Q: What is the starting design, and how does it sit? The target is a MalT-like TPR region domain-containing protein from Mucilaginibacter, and the design is an 81-residue minibinder.

Target: MSAYLLLEREKAVMKAAQHHMRFHQYYEASYNFSALAELYVMENRLSEAKWYYLQSLLLSRRQGDQWHTFKNLSALGLIKADLGDIGQAQQDLSEARSIAVAMGRKTDVVDVDAKIYYVRTNKIWLPKSELRYADAAELPVKIK

Starting design: MSKLRRLKIDPQALQDMEEMVALFPELLKSVYEQMLAIQEAGLEGEELSAEVEKLLASASKRQRNFLEMFTISEEEEAAAQ

Structure prediction before any mutation:
């Protein structure tokens, strides 16, 4: 995807997020924020990605959306580790693991354990790319 | 004549985001408190819009994107379901 197309998509997703926040559609806004964060990951803007994943996380917790909370924490764990915040990364991944166990999602527990191992050993279990974070993100949502 | 956005502050959205401010106080606390002060001053109409636009114009990009979540334009309000 070209830099121009990424910028246009970022603008559209930001506009959708702000619209949903203004009209108290917080479920939709949470998915807009994680989609926006994924776009920042594709641009290698990890500080911005972290910022919007944290906003998505706040909303997904309030909505009781366990799946989205799990995805947000999984992405945040890897991003925080790449930014050098190892303790916070471990906290996020530990919570993500607990949610995956509570949901009965054994494959996701295995995936989170791999991420915990990466953070603990400072080894990259996947190449640096959008794939390291993509399982925590959704496609952008258009303004209705 | 100027075609300025006519803005209102959404008190429910502003209240709902208090936890976000607490997570990022260095970035958000000052602009949040300024928005709250504008709301508490009881400003209306063009005076309210002017104060909100002044705050948005002085804010950083992250701060402005955050504050935009609490400001409703007349166009958006008219289009609301």
């Amino acid at each position: 995807m070209s830099a121009y197309l990424l910028l246009e998509r970022e603008k559209a997703v930001m506009k959708a997020a702000q619209h949903h926040m203004r009209f108290h559609q917080y479920y939709e806004a949470s998915y807009n924020f994680s989609a926006l964060a994924e776009l920042y990951v594709m641009e290698n803007r990890l500080s911005e990605a972290k910022w919007y994943y944290l906003q998505s996380l706040l909303l997904s917790r309030r909505q009781g959306d366990q799946w989205h909370t799990f995805k947000n924490l999984s992405a945040l764990g890897l991003i925080k580790a790449d930014l050098g915040d190892i303790g916070q990364a471990q906290q996020d991944l530990s919570e993500a693991r607990s949610i995956a166990v509570a949901m009965g999602r054994k494959t996701d527990v295995v995936d989170v354990d791999a991420k915990i191992y990466y953070v603990r050993t400072n080894k990259i279990w996947l190449p640096k790319s959008e794939l390291r974070y993509a399982d925590a993100a959704e496609l952008p949502v258009k303004i209705k | 004549m100027s075609k300025l956005r006519r803005l209102k502050i959404d008190p429910q959205a502003l209240q709902d985001m208090e936890e976000m401010v607490a997570l990022f106080p260095e970035l958000l606390k000052s602009v949040y408190e300024q928005m709250l002060a504008i709301q508490e001053a009881g400003l209306e109409g063009e005076e309210l819009s002017a104060e909100v636009e002044k705050l948005l114009a002085s804010a950083s990009k992250r701060q402005r994107n955050f504050l935009e979540m609490f400001t409703i334009s007349e166009e958006e309000e008219a289009a609301a379901q």

A: All structures and binding effects here are computed predictions, not laboratory measurements. On binder helix 1, Asp16 hydrogen-bonds to target Tyr26, Glu19 forms a salt bridge with target Arg62, and Met20 rests against target Gln55 and Leu58. On helix 4, Glu68 pairs with target Arg22, while Met69 nestles among target Gln18, Met21 and Phe33. Binder Phe24, Leu27 and Leu28 gather around target Trp51.

Q: What does Leu28Ile + Lys61Arg do?

A: Predicted affinity is essentially unchanged, so the starting design remains the working design. Ile28 keeps leucine's hydrophobic contact with target Trp51. Lys61 only grazes target Glu10, and arginine finds no steady partner.

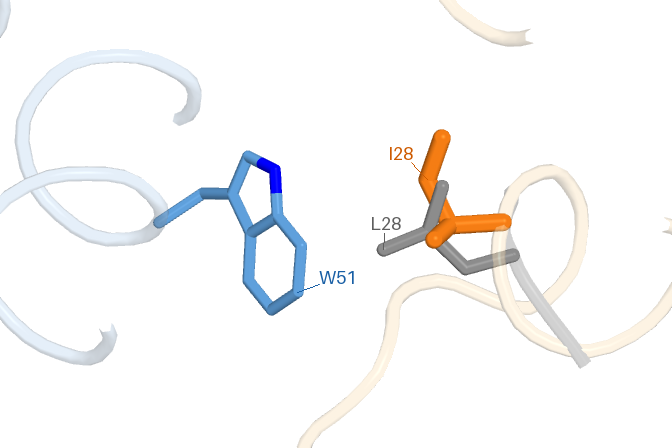
Leu28Ile beside target Trp51, with the old side chain gray, the new one orange and target residues blue. Dashes in these pictures mark polar contacts in a single prediction; the discussion ignores those that don't recur across predictions.

Q: And Ala13Pro + Ile72Asp?

A: The predicted effect is strongly negative. Ala13 lightly touches target Met21, His24 and Tyr26, and Ile72 brushes target Arg22, but this candidate cannot be placed reliably. Proline may distort helix 1, though either mutation could be responsible.

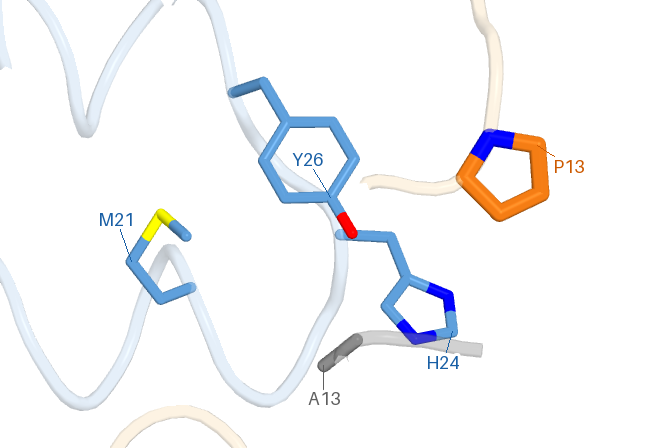
Ala13Pro overlaid on the earlier pose, near target Met21, His24 and Tyr26.

Q: How about Glu19Gln + Leu27Trp + Ala80Met?

A: Predicted affinity falls. Neutral Gln19 still touches target Leu58 but loses the salt bridge to target Arg62, and Trp27 gives up leucine's contact with target Trp51. Met80 reaches target His24 as well as Phe23, apparently without compensating.

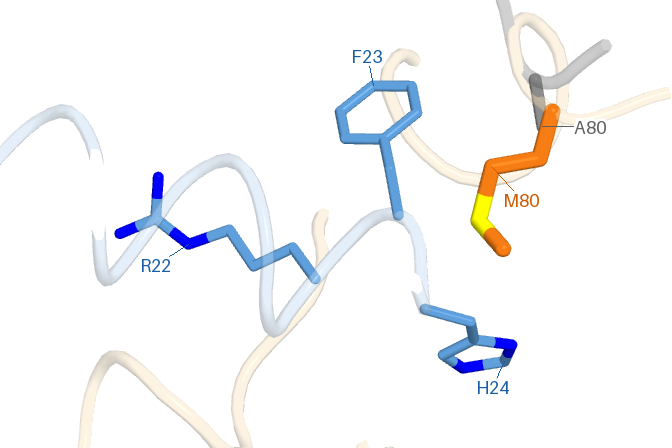
Ala80Met with target Arg22, Phe23 and His24.

Q: What happens with Met17Phe + Met69Phe?

A: Predicted affinity falls steeply. Both methionines lie against target Met21, and with phenylalanines no dependable pose emerges. Rigid rings may fit poorly where flexible chains sit.

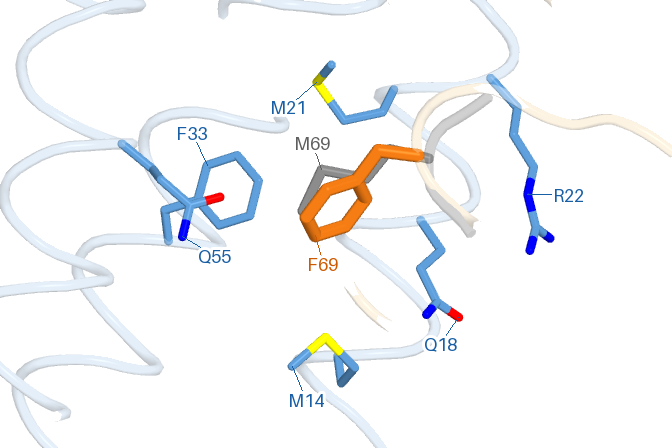
Met69Phe among target Gln18, Met21, Phe33 and Gln55.

Q: And Asp10Glu + Met69Phe + Thr71Ser?

A: Again the predicted effect is strongly negative. Asp10 normally hydrogen-bonds to target His24, and Thr71's backbone to target Arg22, but the new contacts are too uncertain to describe. Met69Phe is the shared suspect, although neither candidate isolates it.

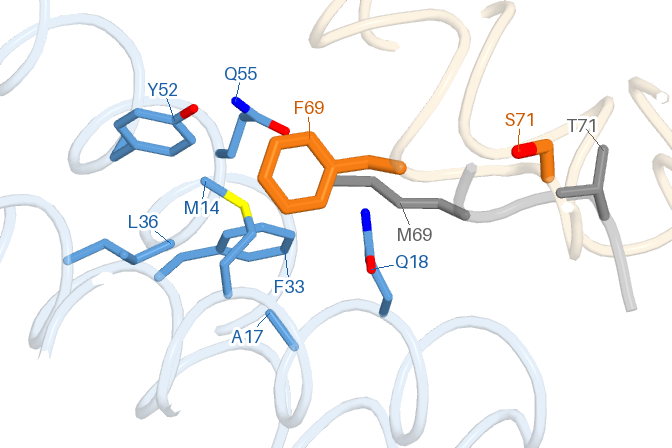
Met69Phe + Thr71Ser with target Gln18, Phe33, Tyr52 and Gln55.

Q: What about Ala13Leu + Glu68Asp + Met69Tyr?

A: Predicted affinity falls. Tyr69 keeps methionine's packing and adds a hydrogen bond to target Gln55, while Leu13 leans on target Tyr26. However, the shorter Asp68 loses the salt bridge to target Arg22, and binder Asp16 loses its hydrogen bonds to target Tyr26 and Arg62. Those losses may outweigh the gains.

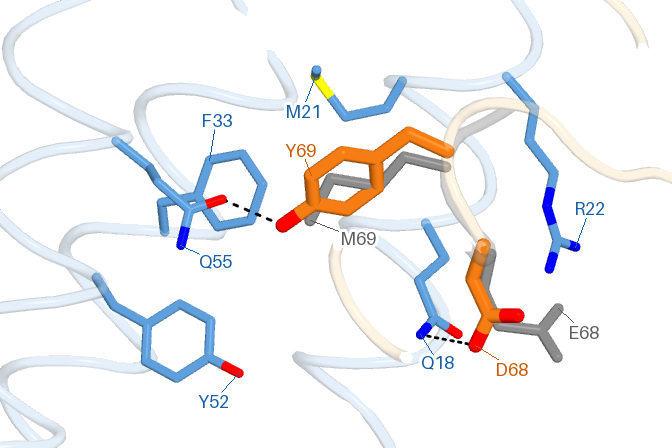
Glu68Asp + Met69Tyr with target Gln18, Arg22, Phe33 and Gln55.

Q: How does Gln12Glu + Ala13Gly fare?

A: Predicted affinity rises sharply, and this becomes the working design. The contacts do not explain why: Glu12 lies against target His24 as glutamine does, and Gly13, like alanine, only skims target His24 and Tyr26.

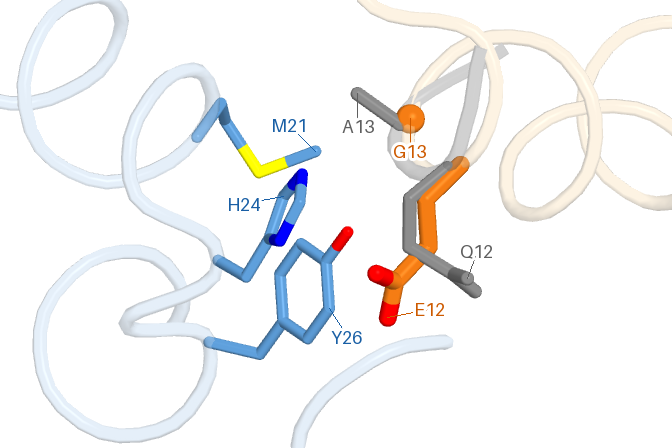
Gln12Glu + Ala13Gly near target Met21, His24 and Tyr26.

Q: From there, what does Glu12Gln + Met69Gln + Thr71Ile do?

A: The predicted effect is positive, and all three mutations carry forward alongside Gly13. Gln69 retains the packing against target Gln18, Met21 and Phe33 and adds a hydrogen bond to target Gln55, plausibly supplying a polar partner without tyrosine's bulk. Ile71 keeps the backbone bond to target Arg22, and the restored Gln12 still meets target His24. Binder Asp16 also gains a salt bridge to target Arg62. No single mutation can take the credit.

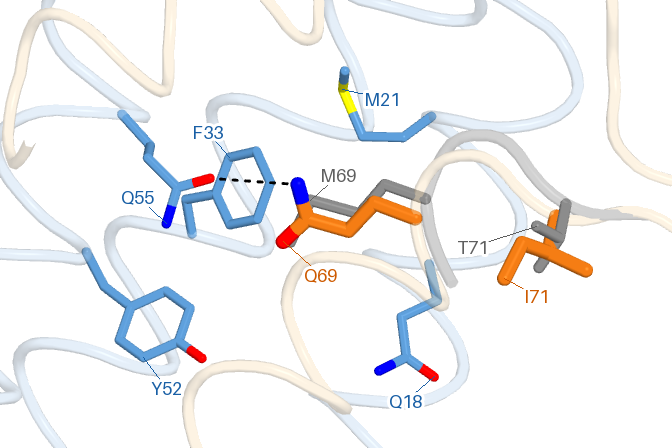
Met69Gln + Thr71Ile with target Gln18, Met21, Phe33 and Gln55.

Q: And Asp10Ser + Gln69Val?

A: Predicted affinity falls a long way. Ser10 loses aspartate's hydrogen bond to target His24. Val69 still touches target Gln18 and Met21, but loses target Phe33 and the hydrogen bonds to target Gln55 and Arg22. Both replacements may be too short, and valine's side chain cannot hydrogen-bond.

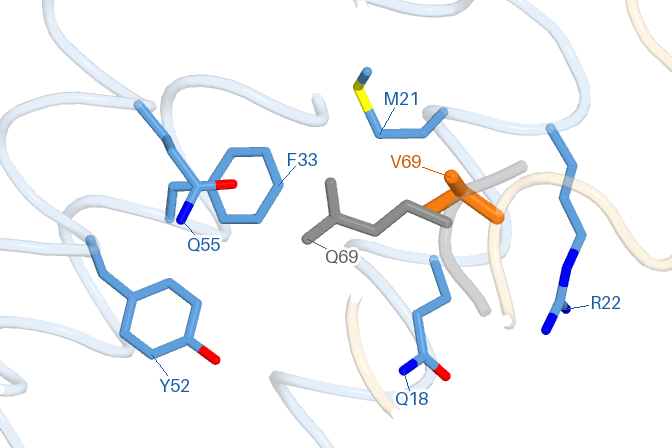
Gln69Val among target Gln18, Met21, Phe33 and Gln55.

Q: What does Gly13Ser do by itself?

A: Predicted affinity rises, so Ser13 joins the working design. Where glycine hardly reaches target His24, serine hydrogen-bonds to it. Binder Gln12 also gains contact with target Tyr26, and Glu19 with target Leu58. A small hydroxyl-bearing residue seems well suited beside the histidine ring.

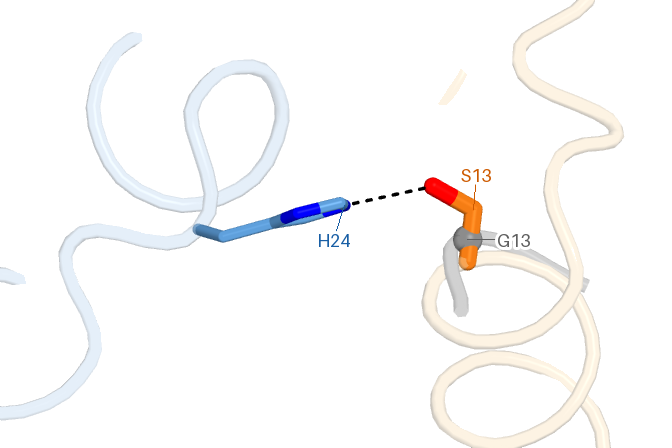
Gly13Ser beside target His24.

Q: And Phe24Trp?

A: The predicted effect is strongly negative. Phe24 rests against target Trp51, whereas the tryptophan candidate has no trustworthy placement. The larger double ring may not fit there.

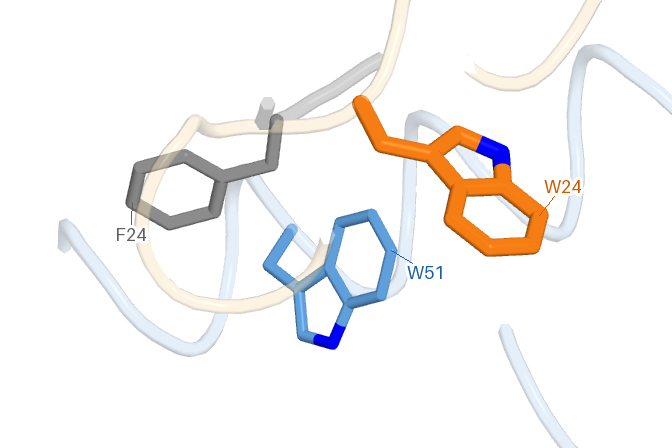
Phe24Trp overlaid on the earlier pose, beside target Trp51.

Q: What about Lys8Leu + Phe70His + Ile71Met?

A: There is a large fall in predicted affinity. In the working design, Lys8 hydrogen-bonds to the backbone of target Arg22, Ile71's backbone bonds to that same residue, and Phe70 covers target Met21. Leucine lacks lysine's amino group and histidine is more polar than phenylalanine, but without a reliable pose these explanations stay tentative.

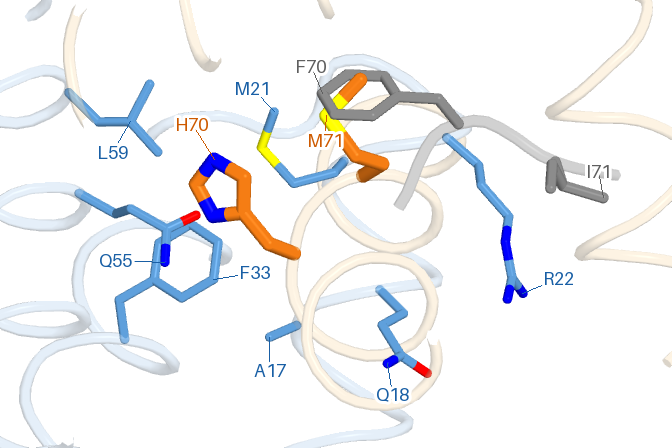
Phe70His + Ile71Met overlaid on the earlier pose, near target Met21, Arg22 and Phe33.

Q: How does Phe24Tyr compare with the working design?

A: Predicted affinity holds about level, and Phe24 stays. Tyrosine preserves the contact with target Trp51, suggesting that a single aromatic ring fits with or without a hydroxyl.

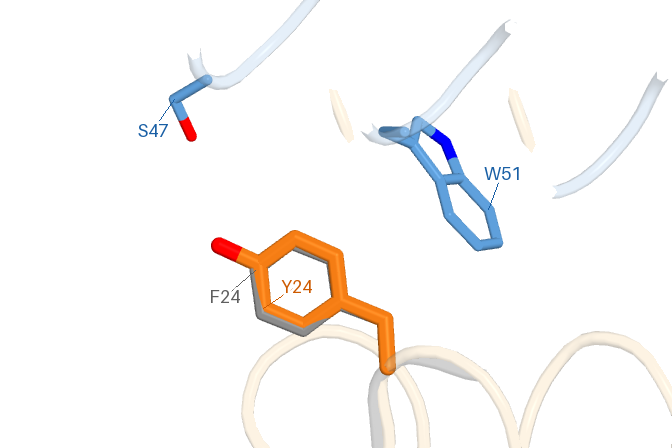
Phe24Tyr with target Ser47 and Trp51.

Q: And Ser13Asn + Glu19Pro?

A: Predicted affinity falls sharply, and the binder adopts a different pose. Asn13 loses serine's bond to target His24. Position 19 leaves target Leu58 and Arg62 for target Leu126. Proline removes the charge and may bend helix 1, though its effect is not isolated.

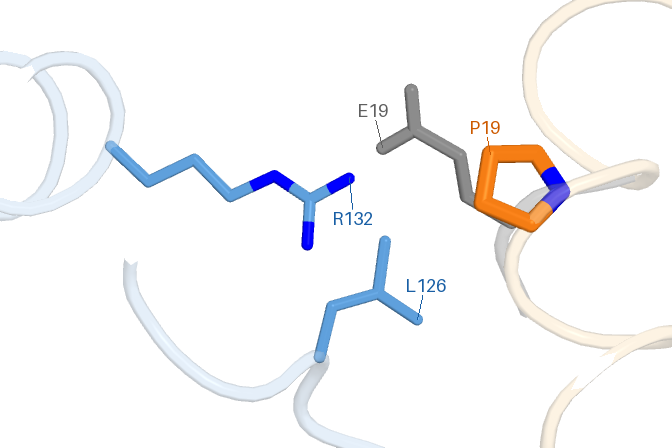
Glu19Pro in the candidate's pose, near target Leu126 and Arg132.

Q: What comes of Leu23Asp + Glu68Gln + Phe70Met?

A: This candidate has a strongly negative predicted effect. Leu23 sits among target Trp51, Leu54, Gln55 and Leu58, a largely hydrophobic patch that charged aspartate almost abandons. Gln68 loses the salt bridge to target Arg22, and Met70 loses phenylalanine's contact with target Met21. Any of these could contribute.

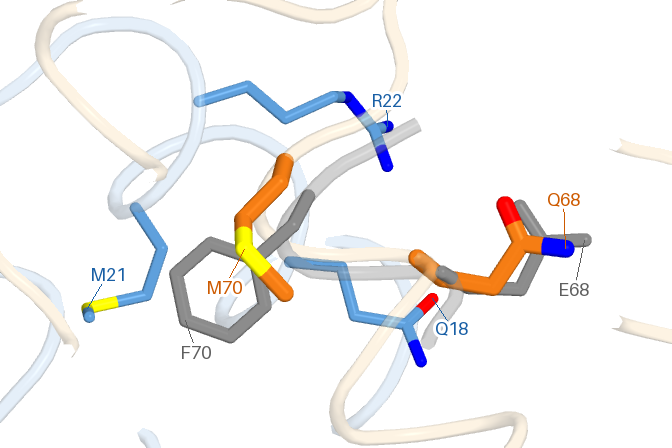
Glu68Gln + Phe70Met with target Gln18, Met21 and Arg22.

Q: And Phe70Ile alone?

A: Predicted affinity falls steeply. Isoleucine loses target Met21 and only brushes target Arg22. Binder Lys8 also lets go of target Arg22, and Gln12 of target Tyr26. Hydrophobicity alone seems insufficient here, so the ring's reach and shape probably matter.

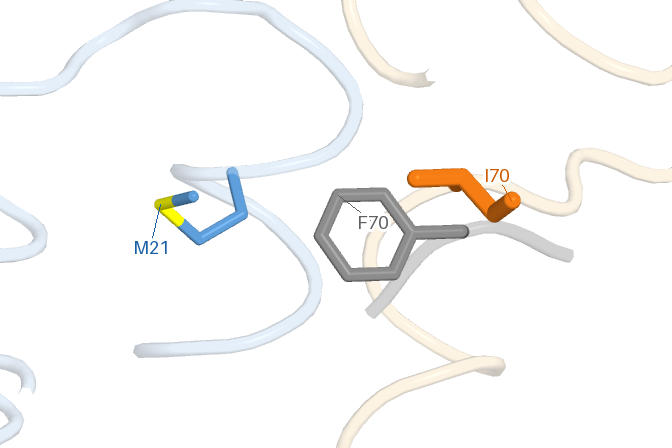
Phe70Ile beside target Met21.

Q: Which design is best overall?

A: It is the working design carrying Ala13Ser + Met69Gln + Thr71Ile. Its predicted affinity is far above the starting design's, and its interface is modelled with confidence.

Final design: MSKLRRLKIDPQSLQDMEEMVALFPELLKSVYEQMLAIQEAGLEGEELSAEVEKLLASASKRQRNFLEQFIISEEEEAAAQ

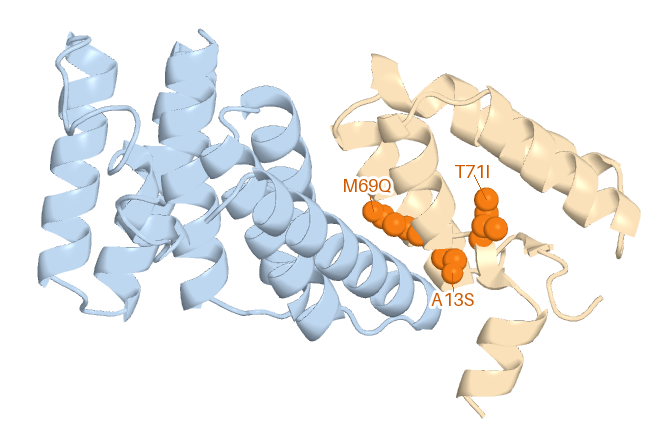
The final complex, with the target pale blue, the binder pale orange and side chains that differ from the start as orange spheres.

Q: What does this target want from a binder?

A: The predictions favor hydrophobic packing bordered by polar contacts. Binder Met20 and Leu23 cover the patch around target Leu58, phenylalanine or tyrosine at 24 meets target Trp51, and Phe70 covers target Met21. A slender glutamine at 69 appears to combine packing with a bond to target Gln55. Around these, the favored design sets Asp10 and a small Ser13 against target His24, acidic Asp16 and Glu19 against target Arg62, and Glu68 and Glu76 against target Arg22.

The predictions argue most clearly against tryptophan at 24 and isoleucine at 70. Less certainly, because these mutations come in combinations, they disfavor proline in helix 1, aspartate at 23, aromatic residues or valine at 69, and giving up the salt bridges at 19 and 68.